# Mutating a nanobody against the Holliday junction resolvase Hjc

Target, archaeal Hjc: MATNRKIGNSFETEFCELLFQHGFWCHNMAQNAAGQPADVIAVKGKTAYLIDCKVCSNNRFPLSRVEENQHFAMETWKACGNGEGWFALKVEDEIIMIPHFSMVALSYEKSALNLTDIREYGTPLERWLKKC

Starting nanobody: QVQLQESGGGLVQPGGSLRLSCAASGSISKALLVGWYRQAPGKQREPVAISSSKGNTAYAEPVKGRFTISRDNAQNKVYLQMNSLKPEDTAVYYCWLKGGKPFADSWGQGTQVTVSS

This is the structural model for those sequences.
Amino acid sequence: MATNRKIGNSFETEFCELLFQHGFWCHNMAQNAAGQPADVIAVKGKTAYLIDCKVCSNNRFPLSRVEENQHFAMETWKACGNGEGWFALKVEDEIIMIPHFSMVALSYEKSALNLTDIREYGTPLERWLKKC
Amino acid sequence: QVQLQESGGGLVQPGGSLRLSCAASGSISKALLVGWYRQAPGKQREPVAISSSKGNTAYAEPVKGRFTISRDNAQNKVYLQMNSLKPEDTAVYYCWLKGGKPFADSWGQGTQVTVSS
Repeated sequence: MATNRKIGNSFETEFCELLFQHGFWCHNMAQNAAGQPADVIAVKGKTAYLIDCKVCSNNRFPLSRVEENQHFAMETWKACGNGEGWFALKVEDEIIMIPHFSMVALSYEKSALNLTDIREYGTPLERWLKKC
Repeated sequence: QVQLQESGGGLVQPGGSLRLSCAASGSISKALLVGWYRQAPGKQREPVAISSSKGNTAYAEPVKGRFTISRDNAQNKVYLQMNSLKPEDTAVYYCWLKGGKPFADSWGQGTQVTVSS
């Protein structure tokens, strides 16, 4: 049956549902005035993932959309002994996972990622899920 | 697929230096990213240093100014010079390569670095 996408489901909600279907415990964090460190916490096995969800208009992701609070949150996540954070990019009908540290490295040489960049530097969600 | 083998780990005193080397079984000149990750006991694997195909580098905050990544595309090697080592740098260090469209990520087996008095 059709999803609730036509009536206002966010990408974050869709993403969490896909992860639940693949055995993750997953929580879409509530919006609040204090600013969220990321959109999703997901857990499978003994590994926790901090994930920020981004919808990419015009097949392009400006690297400025990785904001300072997200950089801080993902650095703190790592400092607590967890792995790196992730960005889930929705581009066309694909979801592509890019780790935070790759975004940092790319920001030194690019202002934005085009569709080819996203596909080459990222990992399609289906492959990412199999590695988890 | 490209196979990666690390060497150069060992036991060193705080303040000391080590140079890690990663030998690749194939060309790294087409790799999109190459780098080093580490995993300390009880922690998740984390990035340490990454080099892009254009030679730009990124470093994790705890190692900035102390570690230097370099690559030798002609010899298919990646290096990590580690200076001013601290006990919190103790970990297994993994070489990593992100290939283009026909390549998958490649990981080495890891080399132990222990910084202890």

Numbering runs sequentially along each chain rather than following an antibody scheme. No binder here was made or tested; all structures and binding effects are predictions.

The site was largely helices and loops. The nanobody's framework met Hjc's Lys78, Gly81–Glu84 and Phe101, while CDR2 lay along the target helix from Phe101 to Glu109. CDR1 touched Hjc's Glu120 and Tyr121, and CDR3 reached Tyr121–Thr123 and Lys131. Each variant was compared with the baseline, the best design so far.

## L32I/L33V

With L32I/L33V, the nanobody was predicted to bind far less strongly and was discarded. Both CDR1 leucines had rested against Hjc's Tyr121, with Leu32 also reaching Glu120. The replacements branch closer to the backbone and may have fitted poorly, but no reliable pose emerged to show this.

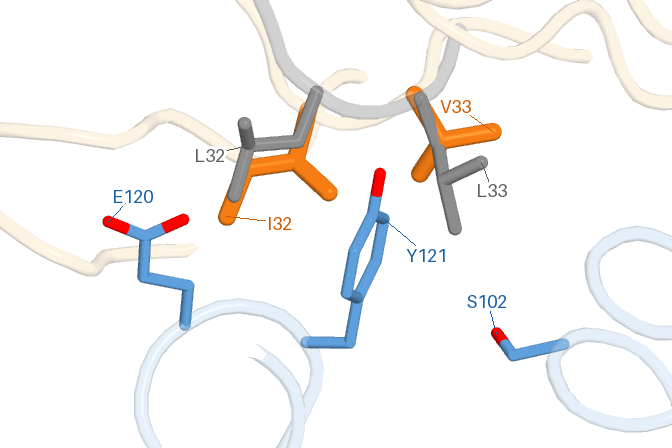
L32I/L33V overlaid on the baseline pose near Hjc's Glu120 and Tyr121, with old side chains gray, new ones orange and target residues blue. Only one of the repeated predictions is pictured each time, with dashes for its possible hydrogen bonds; the discussion ignores those that don't recur across predictions.

## L33V/S52G

L33V/S52G sharply lowered predicted affinity and was dropped. Valine shortened a side chain touching Hjc's Tyr121, while glycine removed the CDR2 hydroxyl that had hydrogen-bonded to Hjc's Glu109. The complex was too uncertain to say which mattered.

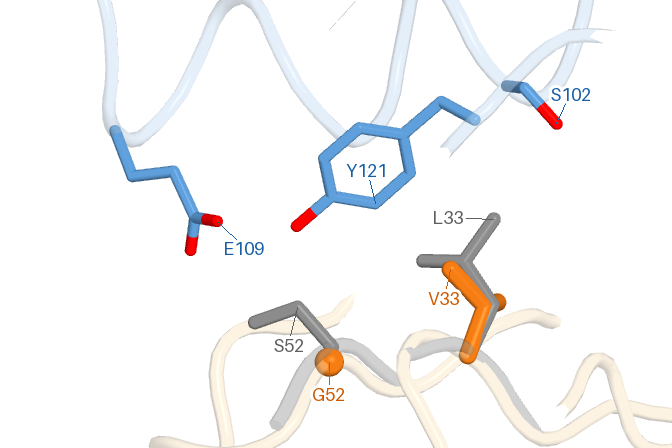
L33V/S52G overlaid on the baseline pose near Hjc's Ser102, Glu109 and Tyr121.

## A58V/K101R/F103Y

The A58V/K101R/F103Y variant was expected to bind far more tightly and became the baseline. In CDR2, Val58 kept alanine's contacts with Hjc's Phe101, Ala105 and Tyr108 and added Val104, plausibly covering this hydrophobic patch better. In CDR3, Arg101 only grazed Hjc's Glu120, as lysine had.

Phe103 had lacked a lasting contact, whereas Tyr103 hydrogen-bonded to Hjc's Glu94 and Arg119, lay against Arg119 and Pro124, and used its backbone to bond with Arg119 and Arg127. Elsewhere, the binder's Leu33 gained Hjc's Ser102 and Leu106, while its Gln44 lost a backbone hydrogen bond to Gly81. No single mutation could be credited.

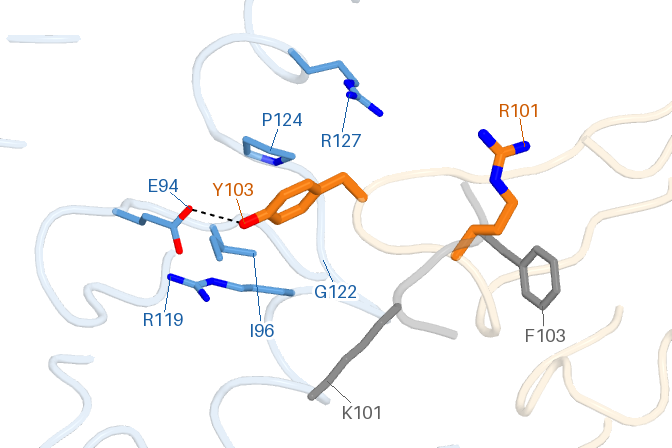
F103Y and K101R near Hjc's Glu94, Arg119, Pro124 and Arg127, with the old binder overlaid on the new pose.

## N56Y/D105L

Computed binding for N56Y/D105L was much weaker, so neither mutation was kept. CDR2's Asn56 had touched Hjc's Tyr108 and hydrogen-bonded to its backbone, and CDR3's Asp105 had formed a salt bridge with Hjc's Lys131. The pose was unresolved, but tyrosine is much bulkier than asparagine, and leucine cannot pair with a charge.

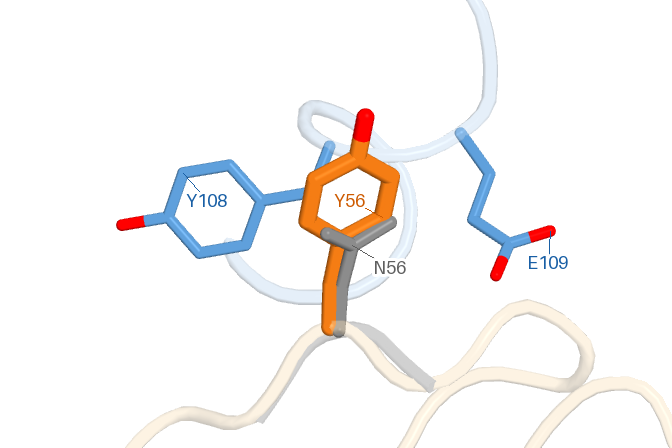
N56Y overlaid on the baseline pose beside Hjc's Tyr108 and Glu109.

## I50L/G99R/R101K

Given I50L/G99R/R101K, the nanobody was modelled as binding far less strongly, and the baseline stood. CDR2's Ile50 had sat against Hjc's Phe101 and Ala105, while Gly99 and Arg101 only brushed the target. Leucine may have altered the hydrophobic fit, or losing glycine may have strained CDR3; no dependable pose distinguished these possibilities.

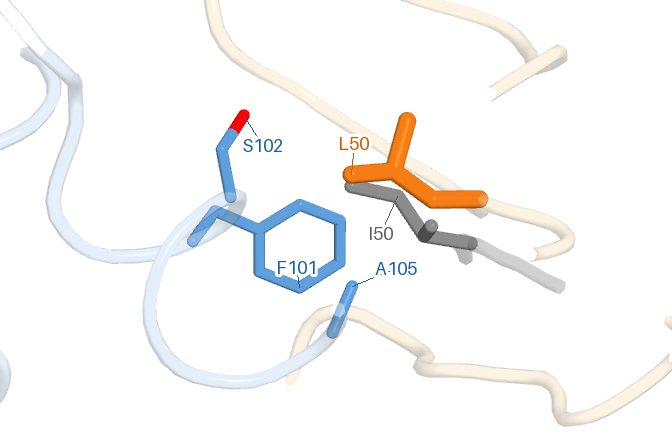
I50L beside Hjc's Phe101, Ser102 and Ala105.

## K98G/G99Q/Y103N

K98G/G99Q/Y103N greatly reduced predicted affinity and was set aside. CDR3's Lys98 had leaned on Hjc's Tyr121 and Gly122 and hydrogen-bonded to the Gly122 backbone. This variant removed that side chain, replaced the flexible Gly99 and gave up Tyr103's ring, leaving no convincing placement on Hjc.

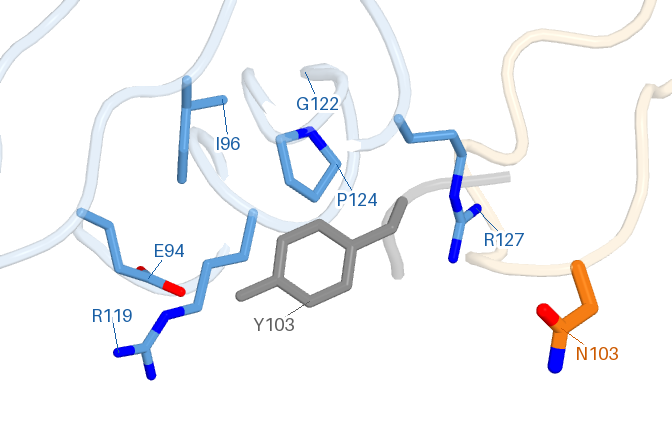
Y103N overlaid on the baseline pose near Hjc's Glu94, Arg119, Pro124 and Arg127.

## L33N/R101I/P102F

Much weaker binding was expected of L33N/R101I/P102F, which was not retained. The binder's Leu33 had nestled against Hjc's Ser102 and Leu106, where polar asparagine probably fitted less well. Arg101 and Pro102 had hardly met the target, though proline may have shaped CDR3. The new arrangement remained uncertain.

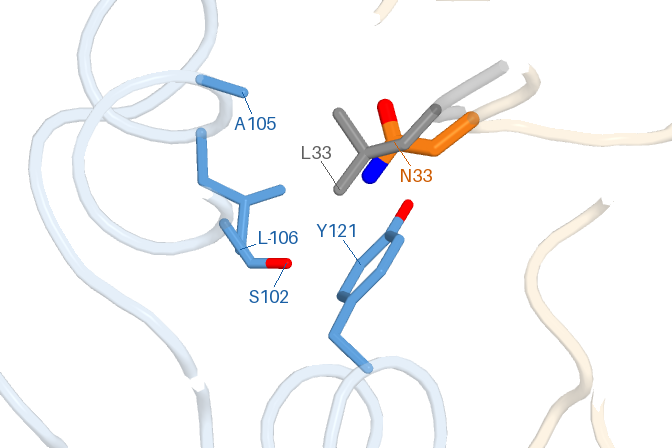
L33N among Hjc's Ser102, Ala105, Leu106 and Tyr121.

## K98Y/Y103F/A104V

For K98Y/Y103F/A104V, computed binding fell steeply, and the baseline stayed. These CDR3 mutations removed Lys98's amine and Tyr103's hydroxyl, and enlarged a residue that had skimmed Hjc's Arg127. No trustworthy pose resulted. Since the starting design had docked with Phe103, that reversion alone seemed an incomplete explanation.

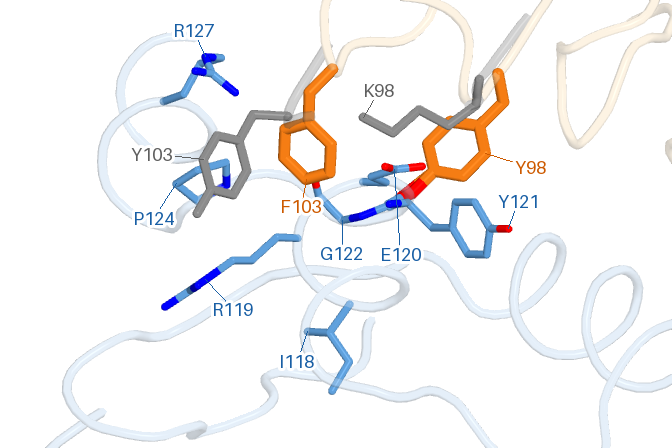
Y103F and K98Y near Hjc's Arg119, Tyr121, Gly122 and Arg127.

## L33I/T57S

Carrying L33I/T57S, the nanobody was predicted to bind far less strongly and was rejected. It could not be placed reliably, despite the conservative chemistry. Because CDR2's Thr57 had only grazed Hjc's Tyr108, the likelier cause was reshaping Leu33 against Hjc's Ser102 and Leu106.

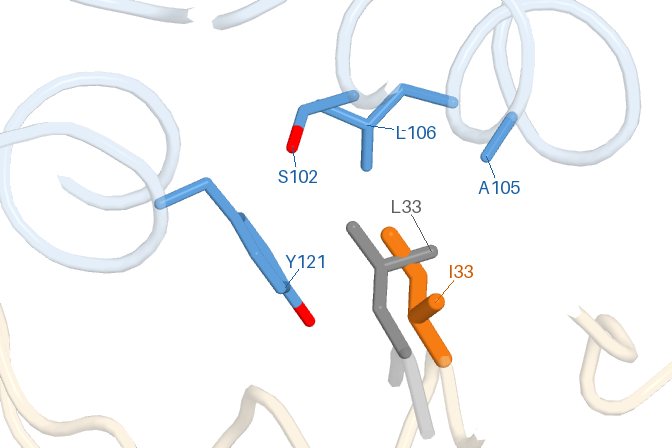
L33I beside Hjc's Ser102, Leu106 and Tyr121.

## L32T/L33H/I50L

L32T/L33H/I50L cut predicted affinity heavily and went no further. The binder's Leu32 had touched Hjc's Tyr121, Leu33 had met Ser102 and Leu106, and Ile50 had met Phe101 and Ala105. Making the CDR1 pair more polar while reshaping Ile50 plausibly spoiled this packing, although the pose was undetermined.

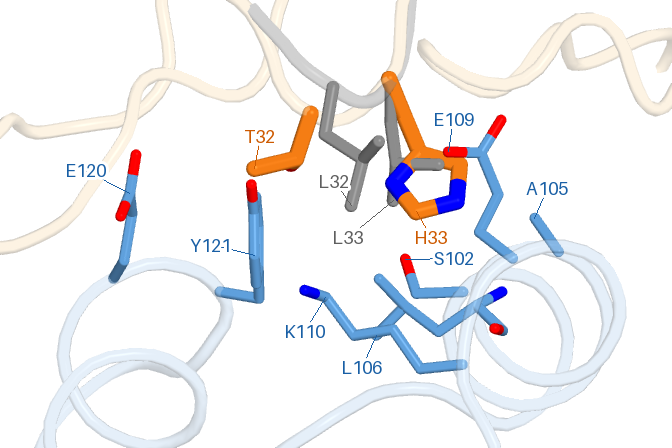
L32T/L33H overlaid on the baseline pose near Hjc's Ser102, Leu106 and Tyr121.

## S52D/G99T

The S52D/G99T variant was expected to bind far more weakly and was discarded. The binder's Ser52 had hydrogen-bonded to Hjc's Glu109, which would probably repel an aspartate. Threonine may also have restricted CDR3 at Gly99. Without a credible pose, both explanations remained inferences.

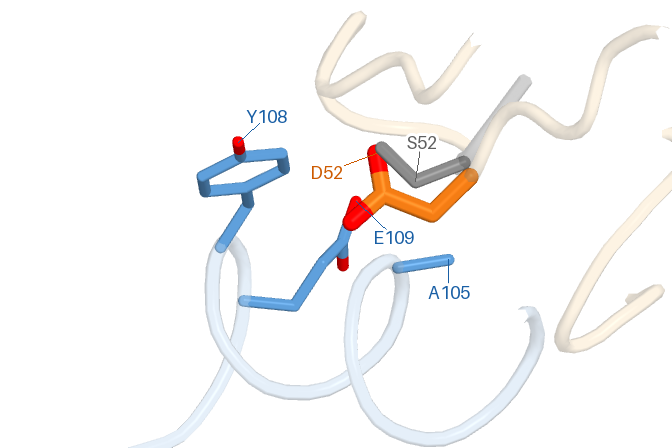
S52D overlaid on the baseline pose near Hjc's Ala105, Tyr108 and Glu109.

## K54R/K98Q

Computed for K54R/K98Q was much weaker binding, leaving the baseline unchanged. In CDR2, Arg54 traded lysine's backbone hydrogen bond to Hjc's Glu109 for a salt bridge. Gln98 still touched Hjc's Tyr121 but lost Gly122 and its hydrogen bond, and framework Tyr37 lost its bond to Hjc's Glu84. These losses apparently outweighed the new charge pair.

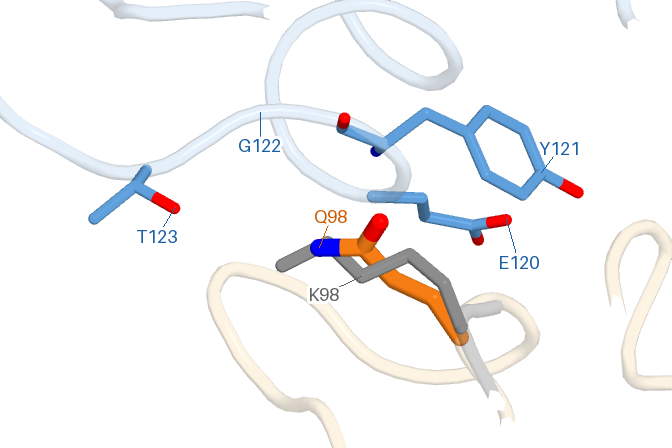
K98Q beside Hjc's Glu120, Tyr121, Gly122 and Thr123.

## Y103D/D105E

With Y103D/D105E, the nanobody was predicted to bind more strongly, giving a new baseline. Asp103 exchanged tyrosine's whole network for a salt bridge with Hjc's Arg127, while Glu105 preserved the bridge to Lys131. Elsewhere, the binder's Asn56 gained a hydrogen bond to Hjc's Glu109, and Leu33 lost Leu106. Matching the target's positive charges probably helped, and tyrosine's many contacts were evidently dispensable.

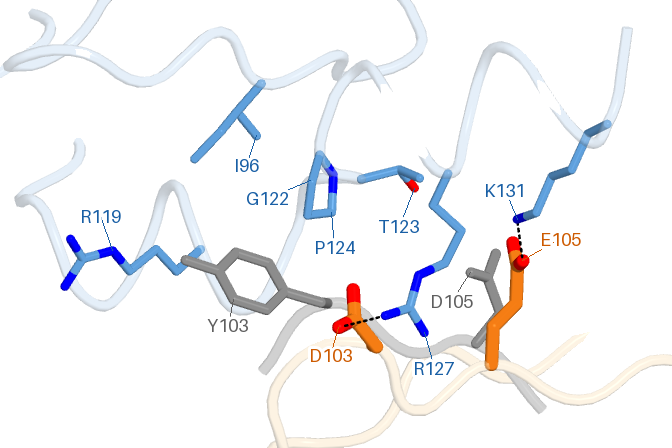
Y103D/D105E near Hjc's Arg119, Pro124, Arg127 and Lys131.

## N56L/V58A/G100K

N56L/V58A/G100K markedly lowered predicted affinity and was dropped. Leucine could not reproduce Asn56's hydrogen bond to Hjc's Glu109, and alanine offered less surface than Val58 to Hjc's Phe101, Val104, Ala105 and Tyr108. CDR3's Gly100 had made no persistent contact. The docking was too doubtful to apportion the loss.

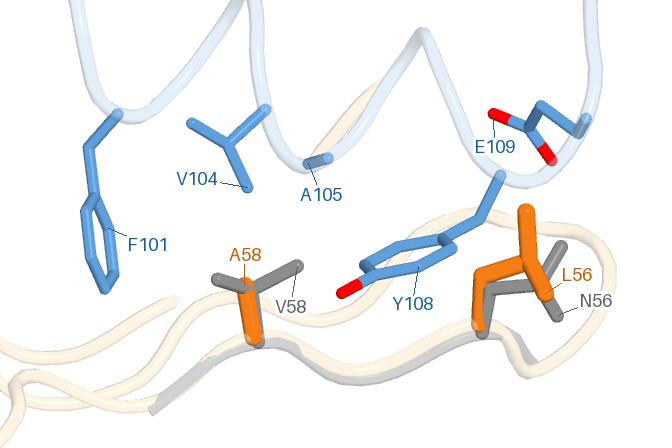
V58A and N56L overlaid on the baseline pose near Hjc's Phe101, Val104, Tyr108 and Glu109.

## S52T/A104D

The S52T/A104D variant was expected to bind more tightly and became the baseline. Thr52 kept serine's hydrogen bond to Hjc's Glu109 and added packing against Ala105 and Glu109, plausibly through its extra methyl. The binder's position 104 had no stable contact before or after, so contacts did not explain any contribution from aspartate.

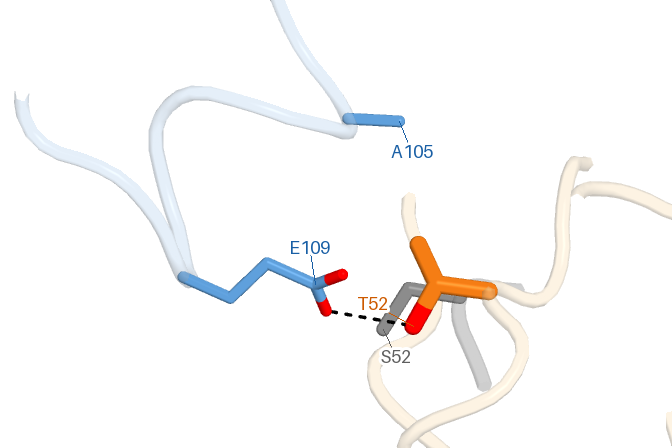
S52T beside Hjc's Ala105 and Glu109.

## The final design

The best design carried S52T/A58V/K101R/F103D/A104D/D105E. Its interface was confidently modelled, and its predicted binding was far stronger than the starting nanobody's.

Final nanobody: QVQLQESGGGLVQPGGSLRLSCAASGSISKALLVGWYRQAPGKQREPVAISTSKGNTVYAEPVKGRFTISRDNAQNKVYLQMNSLKPEDTAVYYCWLKGGRPDDESWGQGTQVTVSS

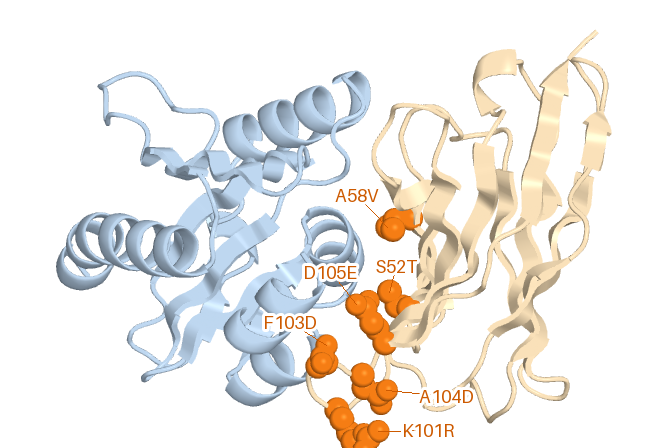
The final complex, with Hjc pale blue, the nanobody pale orange and side chains differing from the start as orange spheres.

## What Hjc wants from a binder

Along Hjc's Phe101–Glu109 helix, the predictions favor compact hydrophobic side chains at binder positions 50 and 58 (Ile, Val), and neutral hydrogen-bond donors at 52 and 56 (Thr, Asn) facing Glu109. Around Hjc's Tyr121, they favor Leu32, Leu33 and Lys98, whose long side chain also reached the nearby target backbone. Opposite Hjc's Arg127 and Lys131, they favor acidic residues at 103 and 105. Framework Tyr37, Lys43, Gln44 and Pro47 completed the interface around Hjc's Lys78–Glu84 but were never varied.

The predictions discourage replacing the CDR1 leucines, Ile50, Asn56, Lys98 or Gly99, even conservatively, and disfavor glycine or aspartate at 52 and leucine at 105. Because every variant combined mutations, and most rejected ones lacked a reliable pose, these preferences are inferences from patterns rather than isolated effects.